# Designing a nanobody against bacterial small ribosomal subunit protein bS20

Target sequence: MPNIKQAKKRVVTQSFQRTKNHSFKTEMRSAVRKVEGLISEDKKEEAQDALETAFRKIDKAVSKGLIHRNNGNRHKSRLHKKVQNLSA

Starting nanobody, numbered sequentially rather than by an antibody scheme: QVQLQESGGGLVQAGGSLRLSCTTSGFTSALGVDSWFRQAPGEEREFVGEIESFGGSTRYADSVKGRFTISRDNAKNTFYLQMNSLKTEDTAVYYCARRKTLYRSDDESEYDPWGQGTQVTVSS

Predicted structure:
Amino acid sequence: MPNIKQAKKRVVTQSFQRTKNHSFKTEMRSAVRKVEGLISEDKKEEAQDALETAFRKIDKAVSKGLIHRNNGNRHKSRLHKKVQNLSA
Amino acid sequence: QVQLQESGGGLVQAGGSLRLSCTTSGFTSALGVDSWFRQAPGEEREFVGEIESFGGSTRYADSVKGRFTISRDNAKNTFYLQMNSLKTEDTAVYYCARRKTLYRSDDESEYDPWGQGTQVTVSS
């Protein structure tokens, strides 16, 4: 059974991990919103670059277990189709 | 730098089948489009079909739709053009090419690199 000192250390460590995981998820959501914003402004090249960043952050969140692979693929598929449908 | 190499060209009888391969060397993005083009003697280069790096969605020229199929083997860094029900009109040099942009573009500069080409000849 952990003593009070070990229990406090464990709580602090778990809080740091939760803060770090929240930051990763926030970065992913921000990258997704950036792609959508650039699409709505018809900024084709910038949307393409932002999409690459969003894919990397979605893959990172999946690999860290923060979102399920199916959810990650759904995000990627939706964004990919929107960028693909931008006119030449 | 990314390089593309076609293989599998040759002589085949009308009604027959042939599979072309395009092997990629070097780093490729998870995004982009891998395409097949062809050029018959005295003609301009013609789009045949394409496959997206993500999701594997395909698109084909009307002249080959239903007869040609594009697929990918990511473990081998290779994508394929399966050509069935071949016609003499399919005789051409076939090229593979890659573009980074996901939206359609008529600008050939969007395709980099290009393969060297492989001859397909459909007889009789």

All structures and outcomes here are computed predictions, not measurements.

## L31Y/S105R

Problem: In the binder, CDR1 residue L31 rests against target L51, E52 and F55, while CDR3 residue S105 makes no lasting contact. Can L31Y/S105R be regarded as beneficial for engaging the target?

Solution: No, it is predicted to be detrimental. No reliable pose emerges. Tyrosine may be too bulky here, but the two substitutions cannot be judged separately.

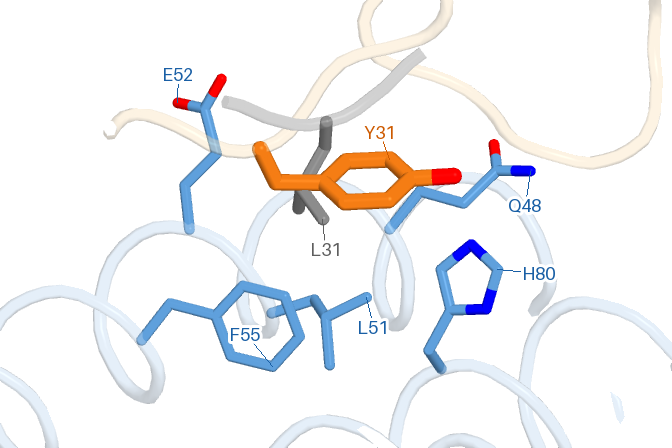
L31Y near target L51, E52 and F55, with the old side chain gray, the new one orange and target residues blue. These views use one predicted model apiece and draw its polar contacts as dashes; only those that persist from model to model count as bonds in the text.

## L102I

Problem: Binder L102, in CDR3, touches target H80, V83 and Q84, and its backbone hydrogen-bonds to Q48. Can the L102I candidate out-bind the starting design?

Solution: No, it is predicted to fall short. Its placement is uncertain, so contacts cannot explain the result.

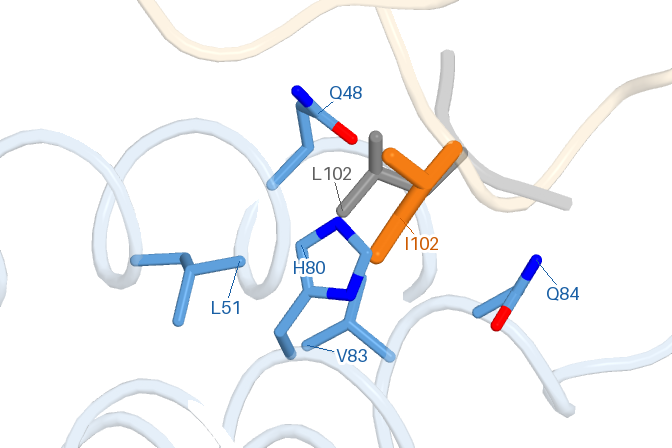
L102I overlaid on the earlier pose, near target Q48, H80, V83 and Q84.

## S29N/L31V

Problem: In the binder's CDR1, S29 grazes target E52, and L31 lies against target L51, E52 and F55. Does S29N/L31V leave binding intact?

Solution: No, it impairs predicted binding, and the model finds no convincing pose. Valine may be too short for this partly hydrophobic patch, although S29N could also be responsible.

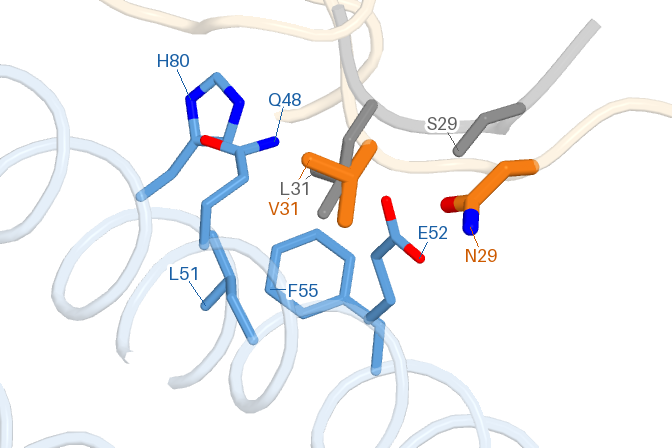
S29N/L31V beside target L51, E52 and F55.

## K100R/L102I

Problem: Binder K100 and L102, both in CDR3, hydrogen-bond through their backbones to target Q48, and L102 also meets target H80, V83 and Q84. Can K100R/L102I be regarded as beneficial?

Solution: Yes, the predicted benefit is large, and this becomes the working design. Both backbone bonds persist, and R100 adds salt bridges to target D49 and E52. I102 keeps leucine's contacts and reaches target L51, while binder T101 settles against target Q48. Since L102I alone does worse, arginine appears decisive, probably because its broad, positively charged tip can engage both acidic residues.

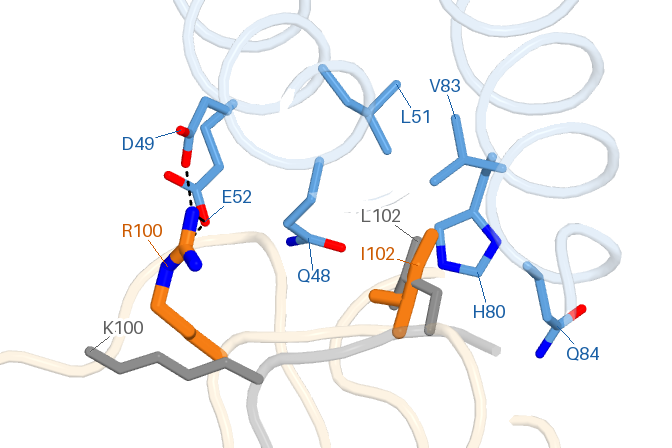
K100R/L102I with target Q48, D49, L51, E52 and H80.

## R100L

Problem: Binder R100 pairs with target D49 and E52, and its backbone bonds to target Q48. Can the R100L candidate out-bind the working design?

Solution: No, it is expected to fall far short. It has no dependable pose. Leucine cannot form salt bridges, and a nonpolar side chain probably suits this acidic patch poorly.

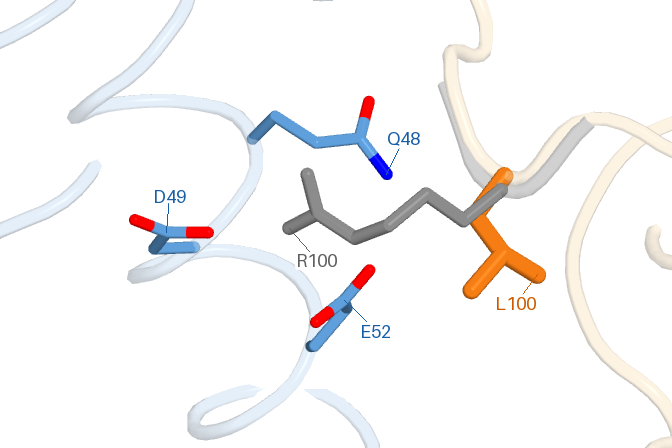
R100L overlaid on the earlier pose, near target Q48, D49 and E52.

## E52A

Problem: The binder's own E52, in CDR2, hydrogen-bonds to target Q84. Does E52A leave binding intact?

Solution: Yes, and it improves predicted binding, so the working design now carries E52A/K100R/L102I. A52 only brushes target H80 and Q84, but binder S57 gains a hydrogen bond to Q84. Alanine may spare the cost of partly burying a charge while serine takes over the polar role.

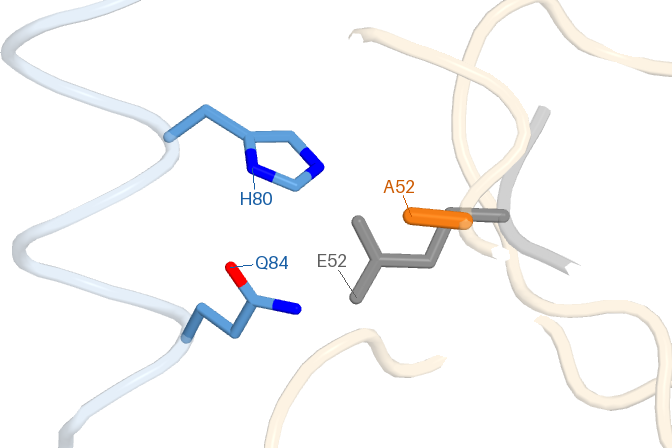
Binder E52A beside target H80 and Q84.

## T101Y

Problem: Binder T101, in CDR3, leans on target Q48. Can T101Y be considered helpful for engaging the target?

Solution: No, it is predicted to be highly detrimental. Y101 touches target E45 and Q48, and binder Y103 reaches target L86. However, binder I102 loses target L51, and Y103 loses target Q48. The larger ring seems to shift its neighbors away from more useful contacts.

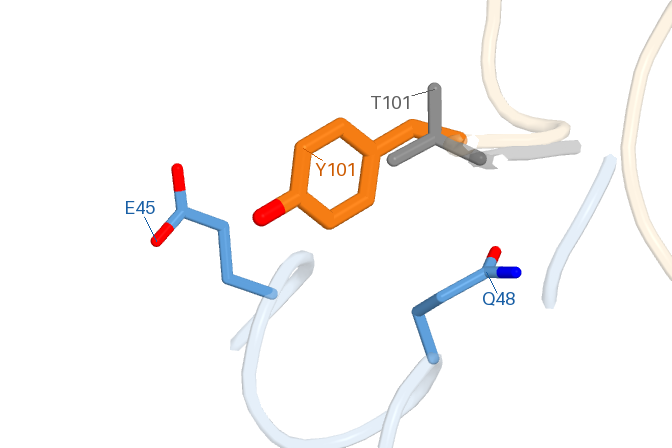
T101Y beside target E45 and Q48.

## F54T

Problem: Binder F54, in CDR2, nestles among target F55, K76, S77 and H80. Can the F54T candidate out-bind the working design?

Solution: No, its predicted binding is far weaker. The model cannot place it with confidence. Small, polar threonine probably cannot replace a ring that spans two helical stretches of the target.

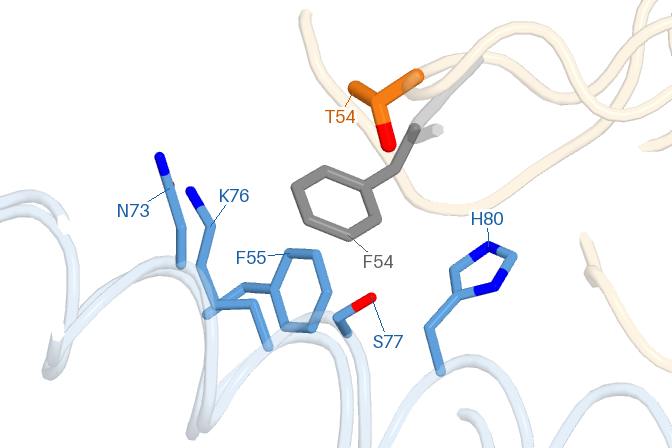
F54T overlaid on the earlier pose, near target F55, K76, S77 and H80.

## I102F

Problem: Binder I102 fits among target L51, H80, V83 and Q84, with its backbone bonded to Q48. Does I102F leave binding intact?

Solution: No, it severely impairs modelled binding and yields no trustworthy pose. Phenylalanine is also hydrophobic, so the likely difficulty is the size and shape of its rigid ring.

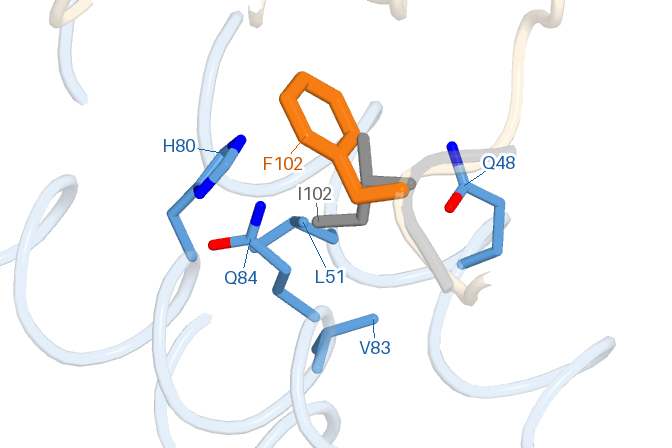
I102F overlaid on the earlier pose, near target L51, H80, V83 and Q84.

## I102Q

Problem: The partners of binder I102 include the nonpolar target residues L51 and V83. Can I102Q be regarded as beneficial?

Solution: No, the computed effect is strongly detrimental, and the pose is unresolved. Glutamine's amide would probably give up water here without finding enough hydrogen bonds in return.

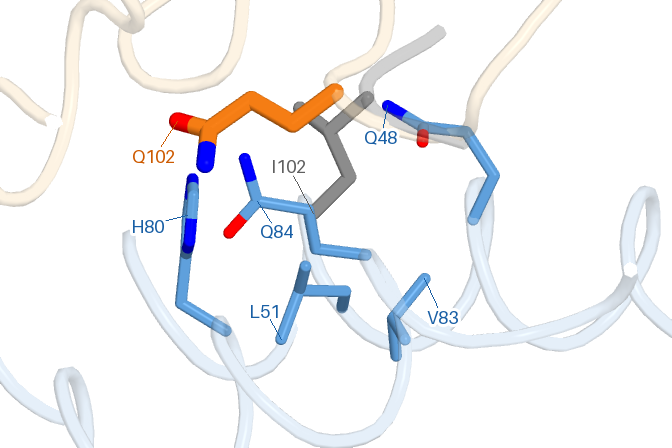
I102Q overlaid on the earlier pose, near target L51, H80, V83 and Q84.

## T101H/Y103R

Problem: In the binder's CDR3, T101 touches target Q48, and Y103 lies along target K44, E45 and Q48. Can the T101H/Y103R candidate out-bind the working design?

Solution: No, it is predicted to fall short. H101 still touches target Q48. R103 contacts target K44 and L86, hydrogen-bonds to the K44 backbone and forms a salt bridge with E45, which binder R100 now also pairs with. These gains do not explain the decline, and neither substitution is tested alone. More contacts need not mean a better design.

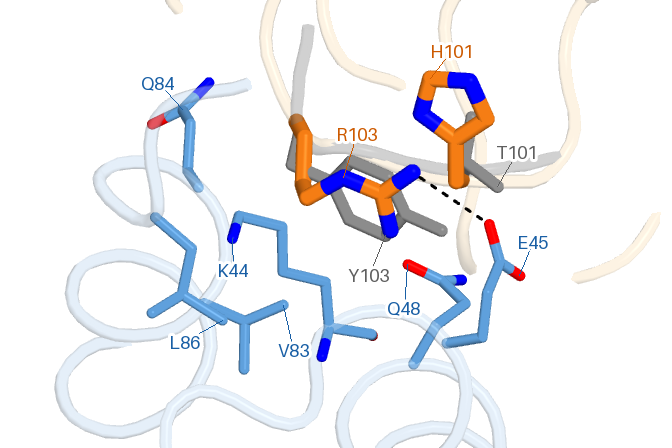
T101H/Y103R with target K44, E45, Q48 and L86.

## Y103F

Problem: Binder Y103 sets its hydroxyl-bearing ring against target K44, E45 and Q48. Does Y103F leave binding intact?

Solution: No, predicted binding suffers greatly. F103 keeps target K44 and Q48 but trades E45 for V83. Binder R100 loses both salt bridges, and binder S57 loses its bond to target Q84. The hydroxyl may help hold the nanobody in an orientation that supports those other interactions.

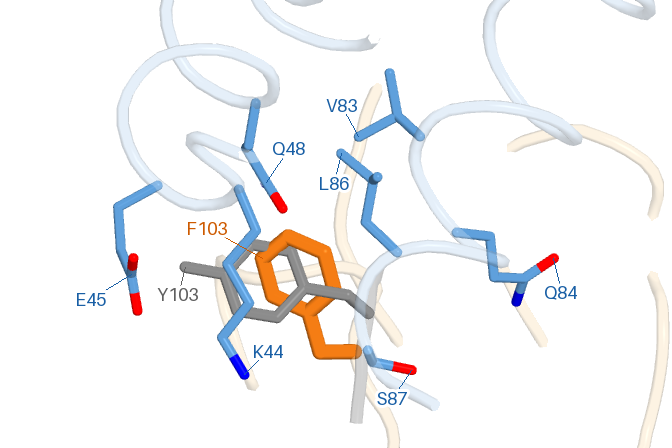
Y103F with target K44, E45, Q48 and V83.

## Y103S

Problem: Y103S keeps a hydroxyl but removes the binder ring that meets target K44, E45 and Q48. Can it be counted as beneficial?

Solution: No, it is predicted to be very harmful. S103 makes no persistent contact with the target, presumably because it is too short. Together with Y103F, this suggests that both ring and hydroxyl matter.

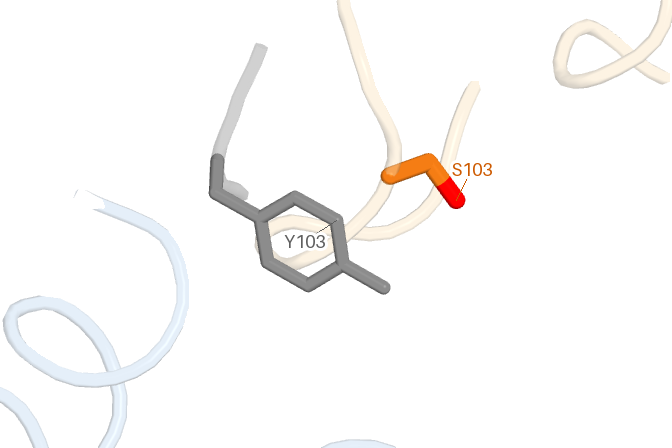
Y103S with the old binder overlaid on the new pose and no target residue near enough to draw.

## F54Y/Y103P

Problem: Binder F54 contacts target F55, K76, S77 and H80, while binder Y103 covers target K44, E45 and Q48. Can the F54Y/Y103P candidate out-bind the working design?

Solution: No, it trails far behind in the prediction, with no settled pose. Proline removes a ring and may distort CDR3, while the added hydroxyl at 54 may crowd its site. Their shares of the loss are unknown.

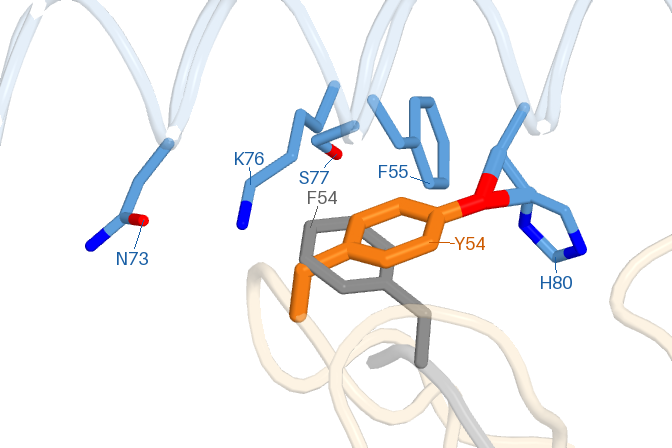
F54Y beside target F55, K76, S77 and H80.

## R100Y/Y103K

Problem: Binder R100 forms salt bridges with target D49 and E52, and binder Y103 rests on target K44, E45 and Q48. Does R100Y/Y103K leave binding intact?

Solution: No, it sharply impairs computed binding, and the arrangement of the complex is uncertain. Losing the charge at 100 or the ring at 103 could each contribute.

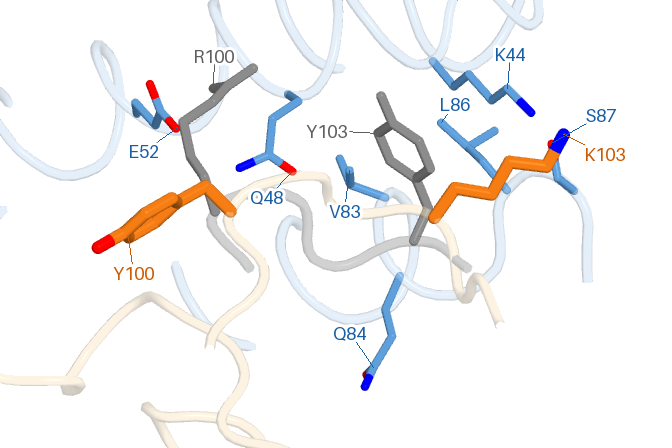
R100Y/Y103K overlaid on the earlier pose, near target K44, Q48 and E52.

## T101Q/I102S

Problem: Binder T101 touches target Q48, and binder I102 sits against target L51, H80, V83 and Q84. Can T101Q/I102S be regarded as beneficial?

Solution: No, the predicted harm is large, and no reliable pose appears. Serine probably leaves the hydrophobic site underfilled, though T101Q may add to the loss.

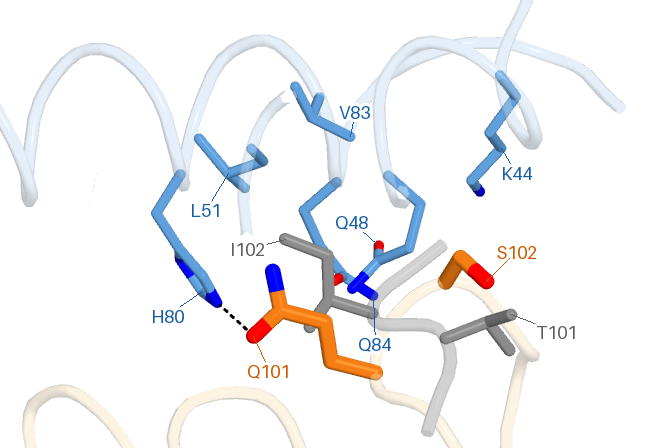
T101Q/I102S with target Q48, L51, H80 and V83.

## S57F/I102Q

Problem: Binder S57, in CDR2, hydrogen-bonds to target Q84, which binder I102 also touches along with target L51, H80 and V83. Can the S57F/I102Q candidate out-bind the working design?

Solution: No, it is expected to fall far short, and it cannot be placed reliably. I102Q already causes a large loss alone. S57F removes a hydrogen-bonding hydroxyl and offers no rescue, but its own effect is unknown.

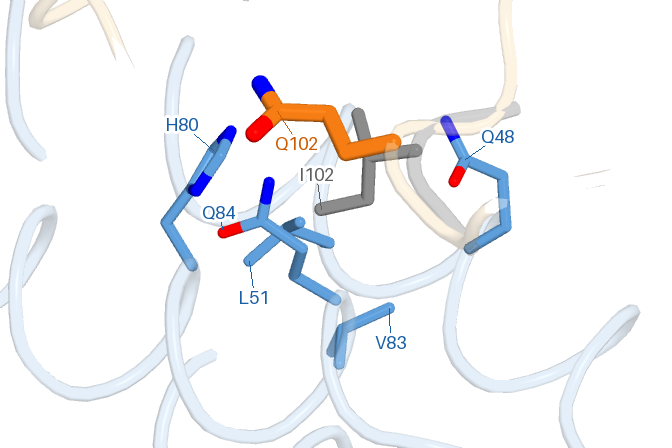
I102Q overlaid on the earlier pose, near target Q48, L51, V83 and Q84.

## R100K

Problem: R100K restores the binder's original lysine where arginine engages target Q48, D49 and E52. Does it leave binding intact?

Solution: No, it greatly weakens predicted binding. K100 keeps the backbone bond to target Q48 but forms neither salt bridge, and binder T101 loses its contact with Q48. Positive charge alone seems insufficient without arginine's reach and flat, hydrogen-bonding tip.

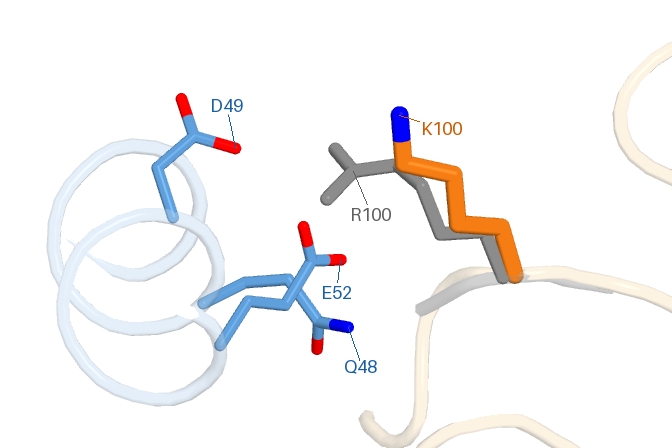
R100K beside target Q48, D49 and E52.

## I102H

Problem: Binder I102 places a branched hydrocarbon among target L51, H80, V83 and Q84. Can I102H be considered beneficial?

Solution: No, it is predicted to be strongly detrimental, with no credible pose. Histidine's flat, polar ring probably matches neither the shape nor the chemistry of this site.

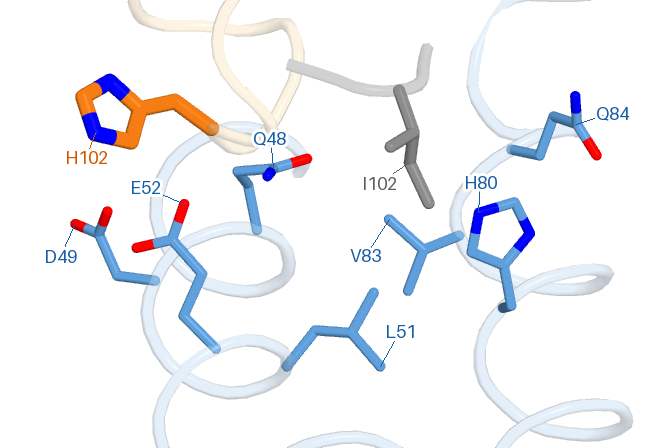
I102H overlaid on the earlier pose, near target L51, H80, V83 and Q84.

## The design carrying E52A/K100R/L102I

The best design overall carries E52A/K100R/L102I. It is predicted to bind far better than the starting nanobody, with moderate confidence in the modelled interface.

Final sequence: QVQLQESGGGLVQAGGSLRLSCTTSGFTSALGVDSWFRQAPGEEREFVGEIASFGGSTRYADSVKGRFTISRDNAKNTFYLQMNSLKTEDTAVYYCARRRTIYRSDDESEYDPWGQGTQVTVSS

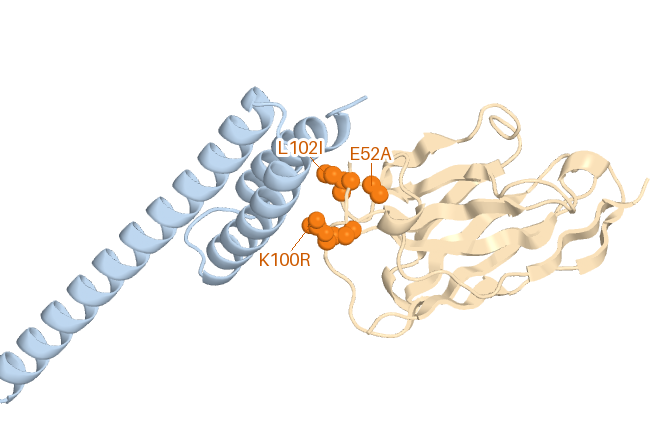
The final complex, with the target pale blue, the binder pale orange and the E52A/K100R/L102I side chains as orange spheres.

## What bS20 wants from a binder

The predictions favor a CDR3 whose backbone hydrogen-bonds to target Q48 at binder positions 100 and 102. Arginine is preferred at 100, facing target D49 and E52. Alongside that arginine, isoleucine suits 102, against target L51, H80, V83 and Q84. Compact threonine fits at binder position 101, and tyrosine at 103 covers target K44, E45 and Q48.

In the binder's CDR2, they favor phenylalanine at 54, against target F55, K76, S77 and H80, and alanine over glutamate at 52, with binder S57 bonding to target Q84. Binder L31 stays against target L51, E52 and F55, although its replacements are tested only in pairs.

The predictions argue against lysine or leucine at binder position 100, tyrosine at 101, aromatic or polar side chains at 102, and removing the ring at 54 or the ring or hydroxyl at 103.